# Replacements in a minibinder against a WbqC-like protein

Target, a WbqC-like protein: MTVSISQPTLFPWIGYFDMIKRSDVFVFLDNVKFKKQTWQMRNRLKSGSKIEDNEIWIRIPTKLPKTDTLIKDVIIDNSKDWMQGHLDIFQYNYGAKYQDIDFLKKDLYAKDWIKIADFNIEFITKCCRYLEINTPLIKASDMDVKGKKSHLVLDICKELGANNLIANKGSQNYLEKDHNIFDEKGISISYQNYQPLLYNQHGDKFIKNLSILDLLFSEFENSRRFI

Starting binder: MSLIVVNNQQLILENPDNEDDFKELEIVVYKDSKTGKYIVKGYYTRYKGDTQETETVEATVDNEEEAKEVVKFLKEQFKQ

Folding the sequences together gives this model.
């Protein structure tokens, strides 16, 4: 049984979904410390302008959390009209056809959101459904698990009865130091290694590793072919 | 809507000694559809523990090339 574990990030890149697809269960690591100005609240899209580069950031503003605030507890700053800001970015850079990705409007932008992790998890869940990825998605915060870093990851694996873990490359440093505690429990570790496929991205030069939205707004129902 | 975001930039200067103390520059470039002019807004935020302070600057220019020059200027100032 293969488990993958990653933090719930904003509009994650294709490799995030590849990791979900390759596992039997995926776990949102929402019970760890939030790092300010990280992928939970921002990602990149392809820009239609030439001002500096061909990338444009998309962000959900957050209220400044206290230092030890967990990802699951981070509050969106709804004093800003961030939803309309997103729609304007989509329209400008991708044209009106972005609206053909129907779940964005119906399931995300037609609702009120308080916690940024809830928005991110809903997007990832609906995006998986759109991509026909059927892997069960669960939250670490709903599990009876404890610890930090390697020990938390190990506890999640044990709770699920996993013998294989697919981890992000960003976790490699601390997981390799503690590889023995996984070996002792018969748990093998591999790392996500998505190799990008070229899709019909607008503009003159292909930019890899953008948000999954870039793929969706480029290939629509054909996006499944690239995961 | 008269103001359309056409570009933005985000730079972070990390403090290797304290991950909770760092600086950010966010630049947002708007095009005003009514006037055809560009508005460049810079947001300089300093994060210190549980607090943040943001200073803003704004410039209105006539075209995309001038907006690009303002963006470059703000980025260079921030890196100093």

All structures and outcomes here are computed, so every statement about binding is a prediction rather than a measurement.

## Asn7Phe/Asp20Tyr

The starting binder served as the reference, the best design so far. Its Asn7, in strand 1, lay against target Ile51, and its loop residue Asp20 formed a salt bridge with target Lys33. The design ranked far lower and was dropped. Phe7 touched target Ile51 and Glu52, Tyr20 found no steady partner, and binder Glu19 also lost its bridge to Lys33. Either the bulky ring at 7 or the lost charge pairs could have been responsible.

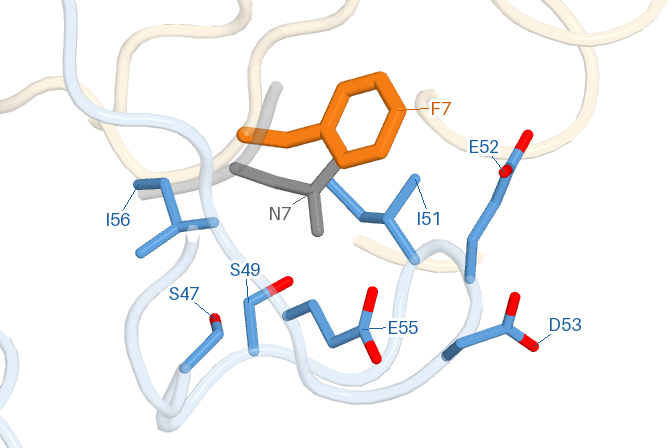
Asn7Phe near target Ser49, Ile51 and Glu52, with the old side chain gray, the new one orange and target residues blue. Dashes in these pictures mark polar contacts in a single prediction; the text goes by what most predictions agree on, which may be fewer bonds.

## Thr51Met/Lys75Arg

Binder Thr51, in strand 4, only grazed target Leu64, while Lys75, in the helix, formed a salt bridge with target Glu52. The predicted effect was negative. Met51 made no closer contact, and Arg75 rested against Glu52 without the bridge. Keeping a charge need not preserve a pair's geometry, which may explain the decline.

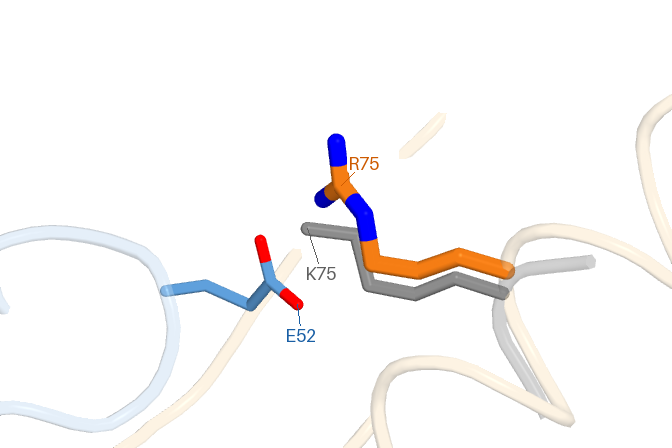
Lys75Arg beside target Glu52.

## Gln10Ile/Lys68Gly

In binder strand 1, Gln10 hydrogen-bonded to target Gln37 and Arg42 and leaned on Arg42 and Trp57. Helix residue Lys68 touched target Ile51. The modelled interface improved, and this design became the reference. Ile10 nestled against target Arg42, Trp57 and Arg59, whereas Gly68 kept little contact. An indole ring and arginine stems plausibly suit a hydrophobic partner, although neither replacement was tested alone.

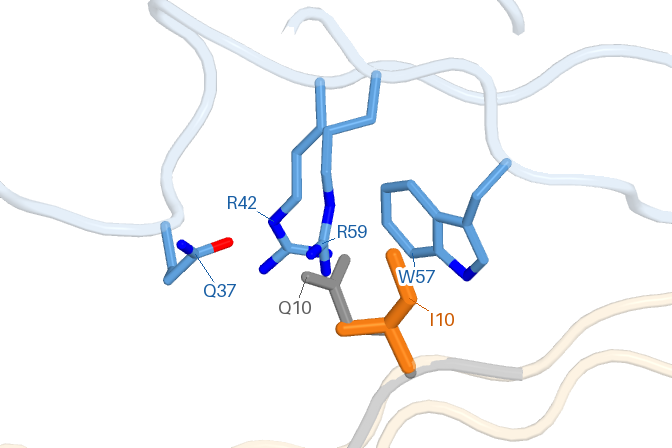
Gln10Ile among target Gln37, Arg42, Trp57 and Arg59.

## Asn7Phe/Tyr38Phe

Binder Asn7 now hydrogen-bonded to target Ser49 and the backbone of Ile51, which it also lay against. Tyr38, in strand 3, had no consistent contact. The pair was predicted to be highly damaging. Phe7 met target Ile51 and Glu52 without hydrogen bonds, Phe38 remained out of contact, and binder Ile10 lost target Trp57. The ring at 7 may have disturbed its strand.

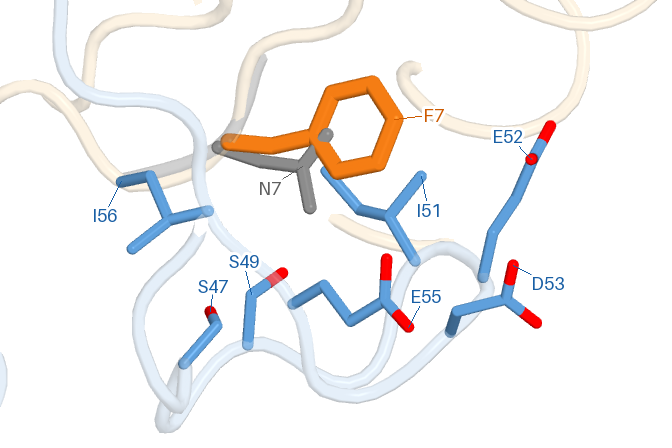
Asn7Phe amid target Ser49, Ile51, Glu52 and Ile56.

## Glu64Asp/Ala67Asn

Both residues sat in the binder helix, Glu64 resting on target Ile51 and Ala67 just brushing it. This design ranked lower. Asp64 had no stable contact, Asn67 stayed marginal, and binder Asn7 lost its hydrogen bonds. Aspartate, one carbon shorter than glutamate, may have failed to reach the target loop, and both new residues tend to favor helices less.

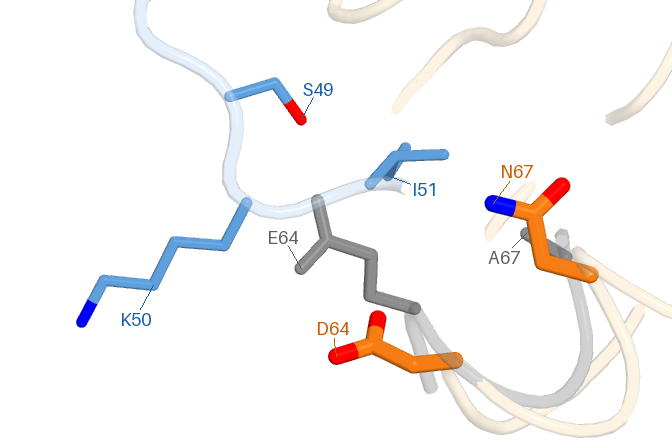
Glu64Asp/Ala67Asn near target Ser49, Lys50 and Ile51.

## Asp20Tyr

Asp20, in a binder loop, still paired with target Lys33. The replacement was predicted to be advantageous and was carried into the new reference. Tyr20 had no steady target contact, so its own contacts did not explain the gain.

Strand 1, however, shifted. Binder Ile4 moved from target Tyr92 to Asp88, and Val5 gained contact with target Gly85 and a backbone hydrogen bond to Asp88, while Asn7 gave up its hydrogen bonds. Releasing the salt bridge may have let the strand settle against the target helix.

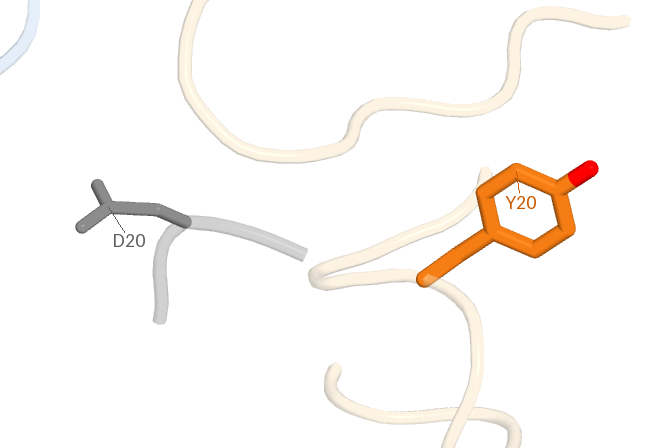
Asp20Tyr, with the old binder overlaid on the new pose and no target residue near enough to draw.

## Ile12Thr

Ile12, in binder strand 1, lay against target Gln37. With threonine there, the modelled interface deteriorated sharply. Thr12 only skimmed target Gln37 and Arg42, and binder Ile4 and Val5 lost their hold on target Gly85 and Asp88. Threonine is branched like isoleucine but smaller and polar, so hydrophobic bulk here probably helped position the strand.

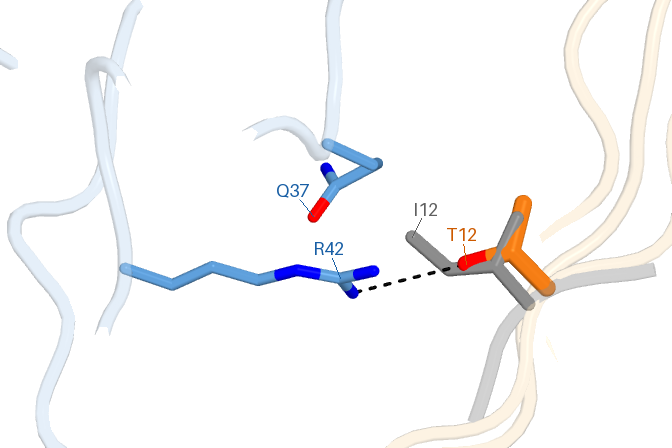
Ile12Thr next to target Gln37 and Arg42.

## Asn7Phe

In this reference, binder Asn7 sat between target Ile51 and Ile56. The predicted effect of phenylalanine alone was strongly negative. Phe7 traded Ile56 for target Glu52, and the binder's contacts with target Gly85 and Asp88 disappeared. Since Asn7 had no hydrogen bonds to lose here, size or shape was the likelier problem. This replacement could also account for the earlier declines involving Phe7.

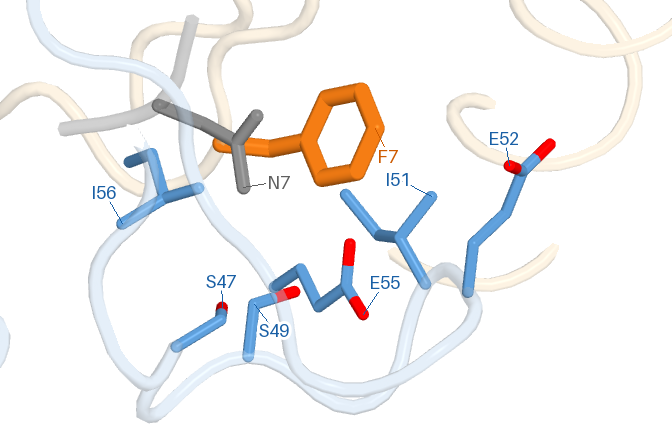
Asn7Phe with target Ile51, Glu52, Glu55 and Ile56.

## Asn7Phe/Ile12Thr

These strand 1 replacements were combined, removing binder Asn7 from target Ile51 and Ile56, and Ile12 from target Gln37. The design ranked far below the reference. Phe7 again lay against Ile51 and Glu52, Thr12 made only glancing contacts, and the hold on target Gly85 and Asp88 was lost. Neither replacement appeared to compensate for the other.

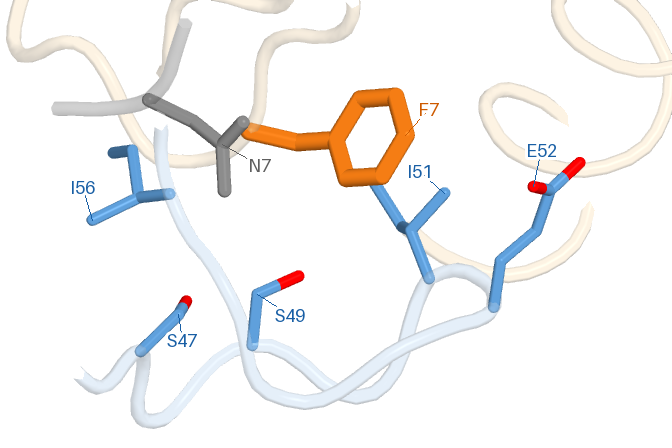
Asn7Phe alongside target Ser49, Ile51, Glu52 and Ile56.

## Gln9Leu/Phe22Gln

Binder Gln9, in strand 1, hydrogen-bonded to the backbone of target Glu55, and Phe22, in strand 2, rested on target Lys36. The modelled interface deteriorated greatly. Leu9 hardly reached target Glu52 and Trp57, and Gln22 hardly reached Lys36 and Gln37. Leucine's side chain cannot hydrogen-bond, and glutamine offers a lysine stem less nonpolar surface than a ring does, so either could have contributed.

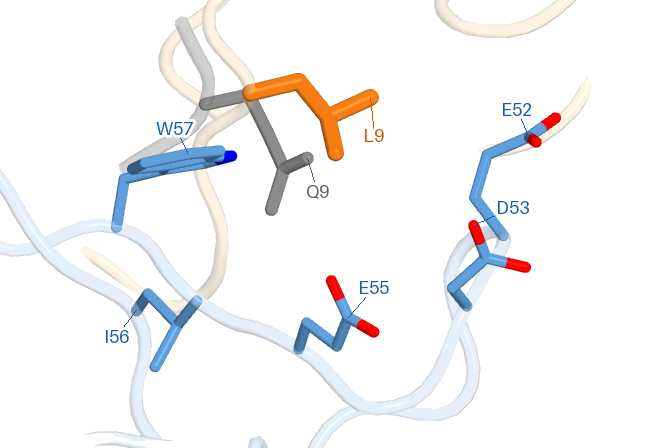
Gln9Leu near target Glu52, Glu55 and Trp57.

## Val5Ala/Asn8Arg

In binder strand 1, Val5 touched target Gly85 and Ile89 and made a backbone hydrogen bond to Asp88. Asn8 paired backbone to backbone with target Trp57. The replacements were predicted to be tolerated, and the reference stayed. Ala5 lost the packing, Arg8 added packing against Trp57, and both hydrogen bonds survived. Backbone bonds may have mattered most here, or a loss and a gain may have cancelled.

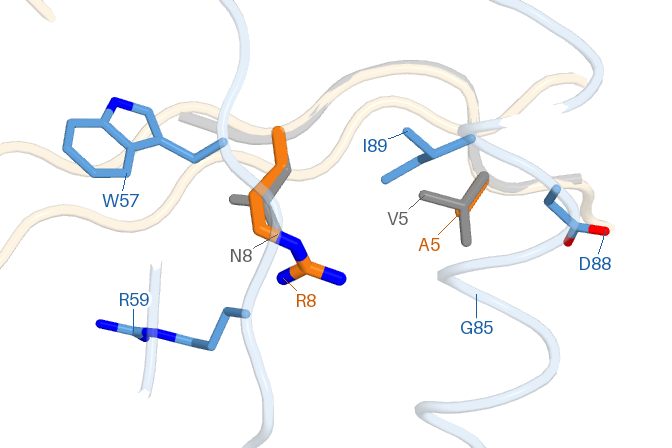
Val5Ala/Asn8Arg with target Trp57, Arg59, Gly85, Asp88 and Ile89.

## Tyr47Gln/Glu65Gln

Tyr47, in binder strand 3, lay against target Lys36 and Leu64, while helix residue Glu65 had no lasting contact. The predicted effect was strongly negative. Neither glutamine engaged the target steadily, and the binder adopted a different pose. Losing the contact at 47 may have unseated it, though this pair alone could not establish that.

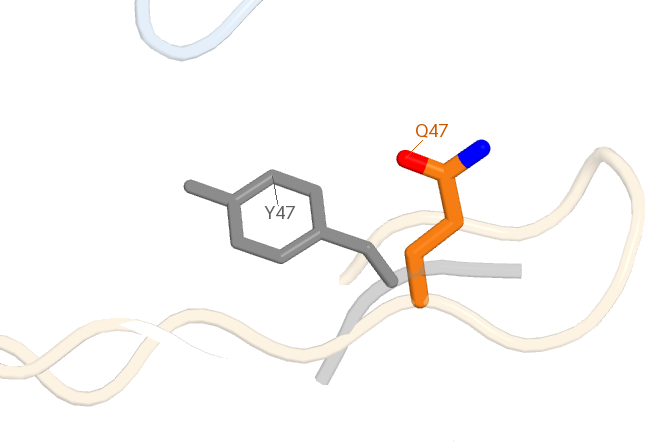
Tyr47Gln, with the old binder overlaid on the new pose and no target residue within drawing range.

## Ile10Leu/Val71Leu

Binder Ile10 rested on target Trp57 and Arg59, and Val71, in the helix, brushed target Ile51. The design ranked much lower. Leu10 kept Trp57 but exchanged Arg59 for Arg42, Leu71 remained peripheral, and the contacts with target Gly85 and Asp88 vanished. Isoleucine's branching near the backbone may suit this strand better, although an effect of Leu71 could not be excluded.

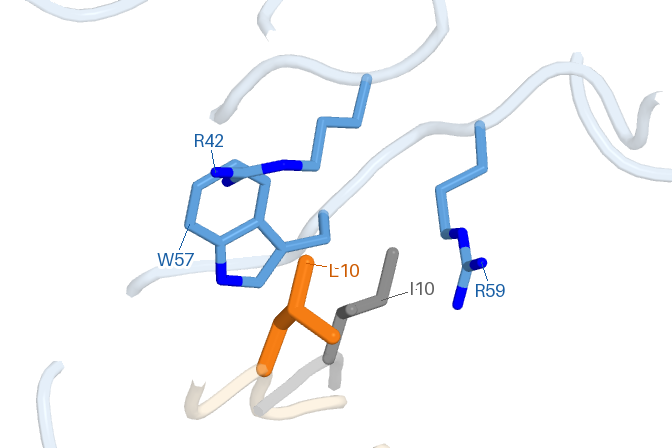
Ile10Leu beside target Arg42, Trp57 and Arg59.

## Gln9Ala

Binder Gln9 reached from strand 1 to hydrogen-bond with the backbone of target Glu55. Shortening it was predicted to be severely damaging. Ala9 merely grazed target Trp57, and binder Ile4 and Val5 again lost target Gly85 and Asp88. Both alanine and leucine lack the side-chain amide, suggesting that its hydrogen bond helped align the strand.

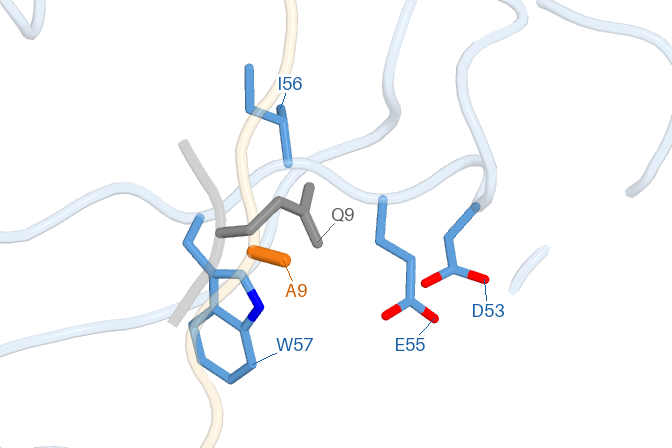
Gln9Ala near target Glu55, Ile56 and Trp57.

## Ile4Arg/Tyr47Asp

Binder Ile4, in strand 1, touched target Asp88, and Tyr47, in strand 3, touched target Lys36 and Leu64. The design ranked about level with the reference, which was retained. Arg4 formed a salt bridge with Asp88, and Asp47 formed one with Lys36 while losing Leu64. Complementary charges apparently stood in for nonpolar packing. Unlike glutamine, aspartate at 47 kept hold of Lys36.

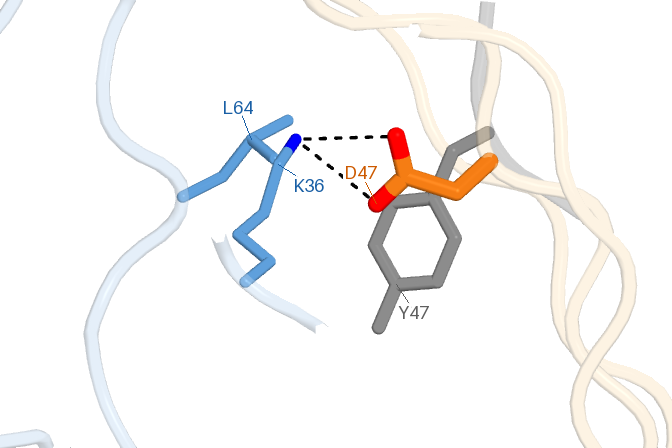
Tyr47Asp with target Lys36 and Leu64.

## Glu65Gln

Glu65, in the binder helix, had no steady partner on the target. The predicted effect was neutral, and the reference stood. Gln65 likewise stayed out of contact. This pointed to Tyr47Gln as the main cause of the earlier decline with Tyr47Gln/Glu65Gln.

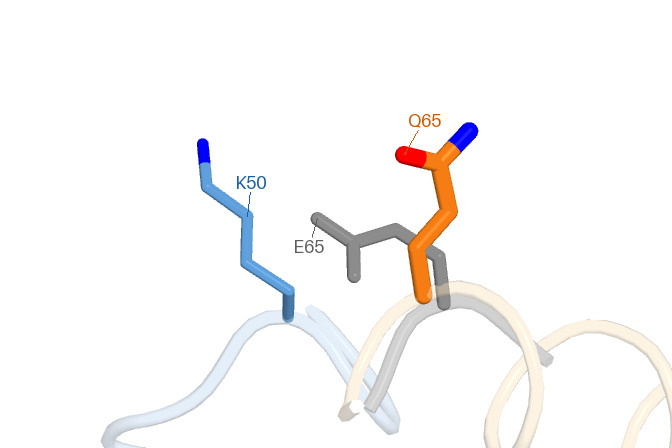
Glu65Gln near target Lys50.

## The resulting binder

The best design carried Gln10Ile/Asp20Tyr/Lys68Gly. It ranked far above the starting binder, and its interface was predicted with confidence.

Its sequence: MSLIVVNNQILILENPDNEYDFKELEIVVYKDSKTGKYIVKGYYTRYKGDTQETETVEATVDNEEEAGEVVKFLKEQFKQ

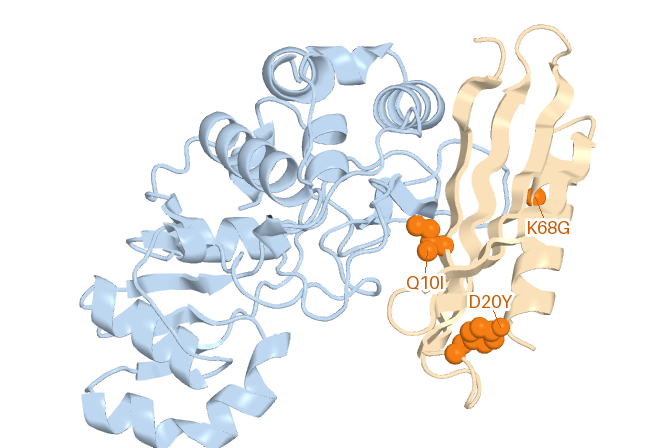
The whole final complex, with the target pale blue, the binder pale orange and side chains that differ from the start as orange spheres.

## What the predictions favor

The predictions favored a binder whose first strand ran from the target helix at Gly85 to Asn93, past Ile51, Glu55 and Trp57, to Gln37. Backbone hydrogen bonds at binder positions 5, 6 and 8 supported it. The preferred side chains were compact asparagine at 7, hydrogen-bonding glutamine at 9, isoleucine at 12 and, less certainly, isoleucine at 10. Positions 4, 5 and 8 appeared more forgiving in the pairs tried, as did 65 alone.

Around that strand, target Lys36 was met by binder Phe22 and by tyrosine or, alongside Arg4, aspartate at 47. Binder Glu24 and Glu26 paired with target Arg59, though neither was varied. Binder Glu64 reached target Ser49, Lys50, Ile51 and Tyr92, and probably needed its length. At 20, tyrosine was favored over aspartate despite the lost salt bridge.

The models argued against a bulky ring at 7, removing the amide at 9, a small polar residue at 12 and glutamine at 47. Most large declines after Asp20Tyr came with the loss of binder Ile4 and Val5 from the target helix, so a replacement is best judged by how the whole strand sits afterwards.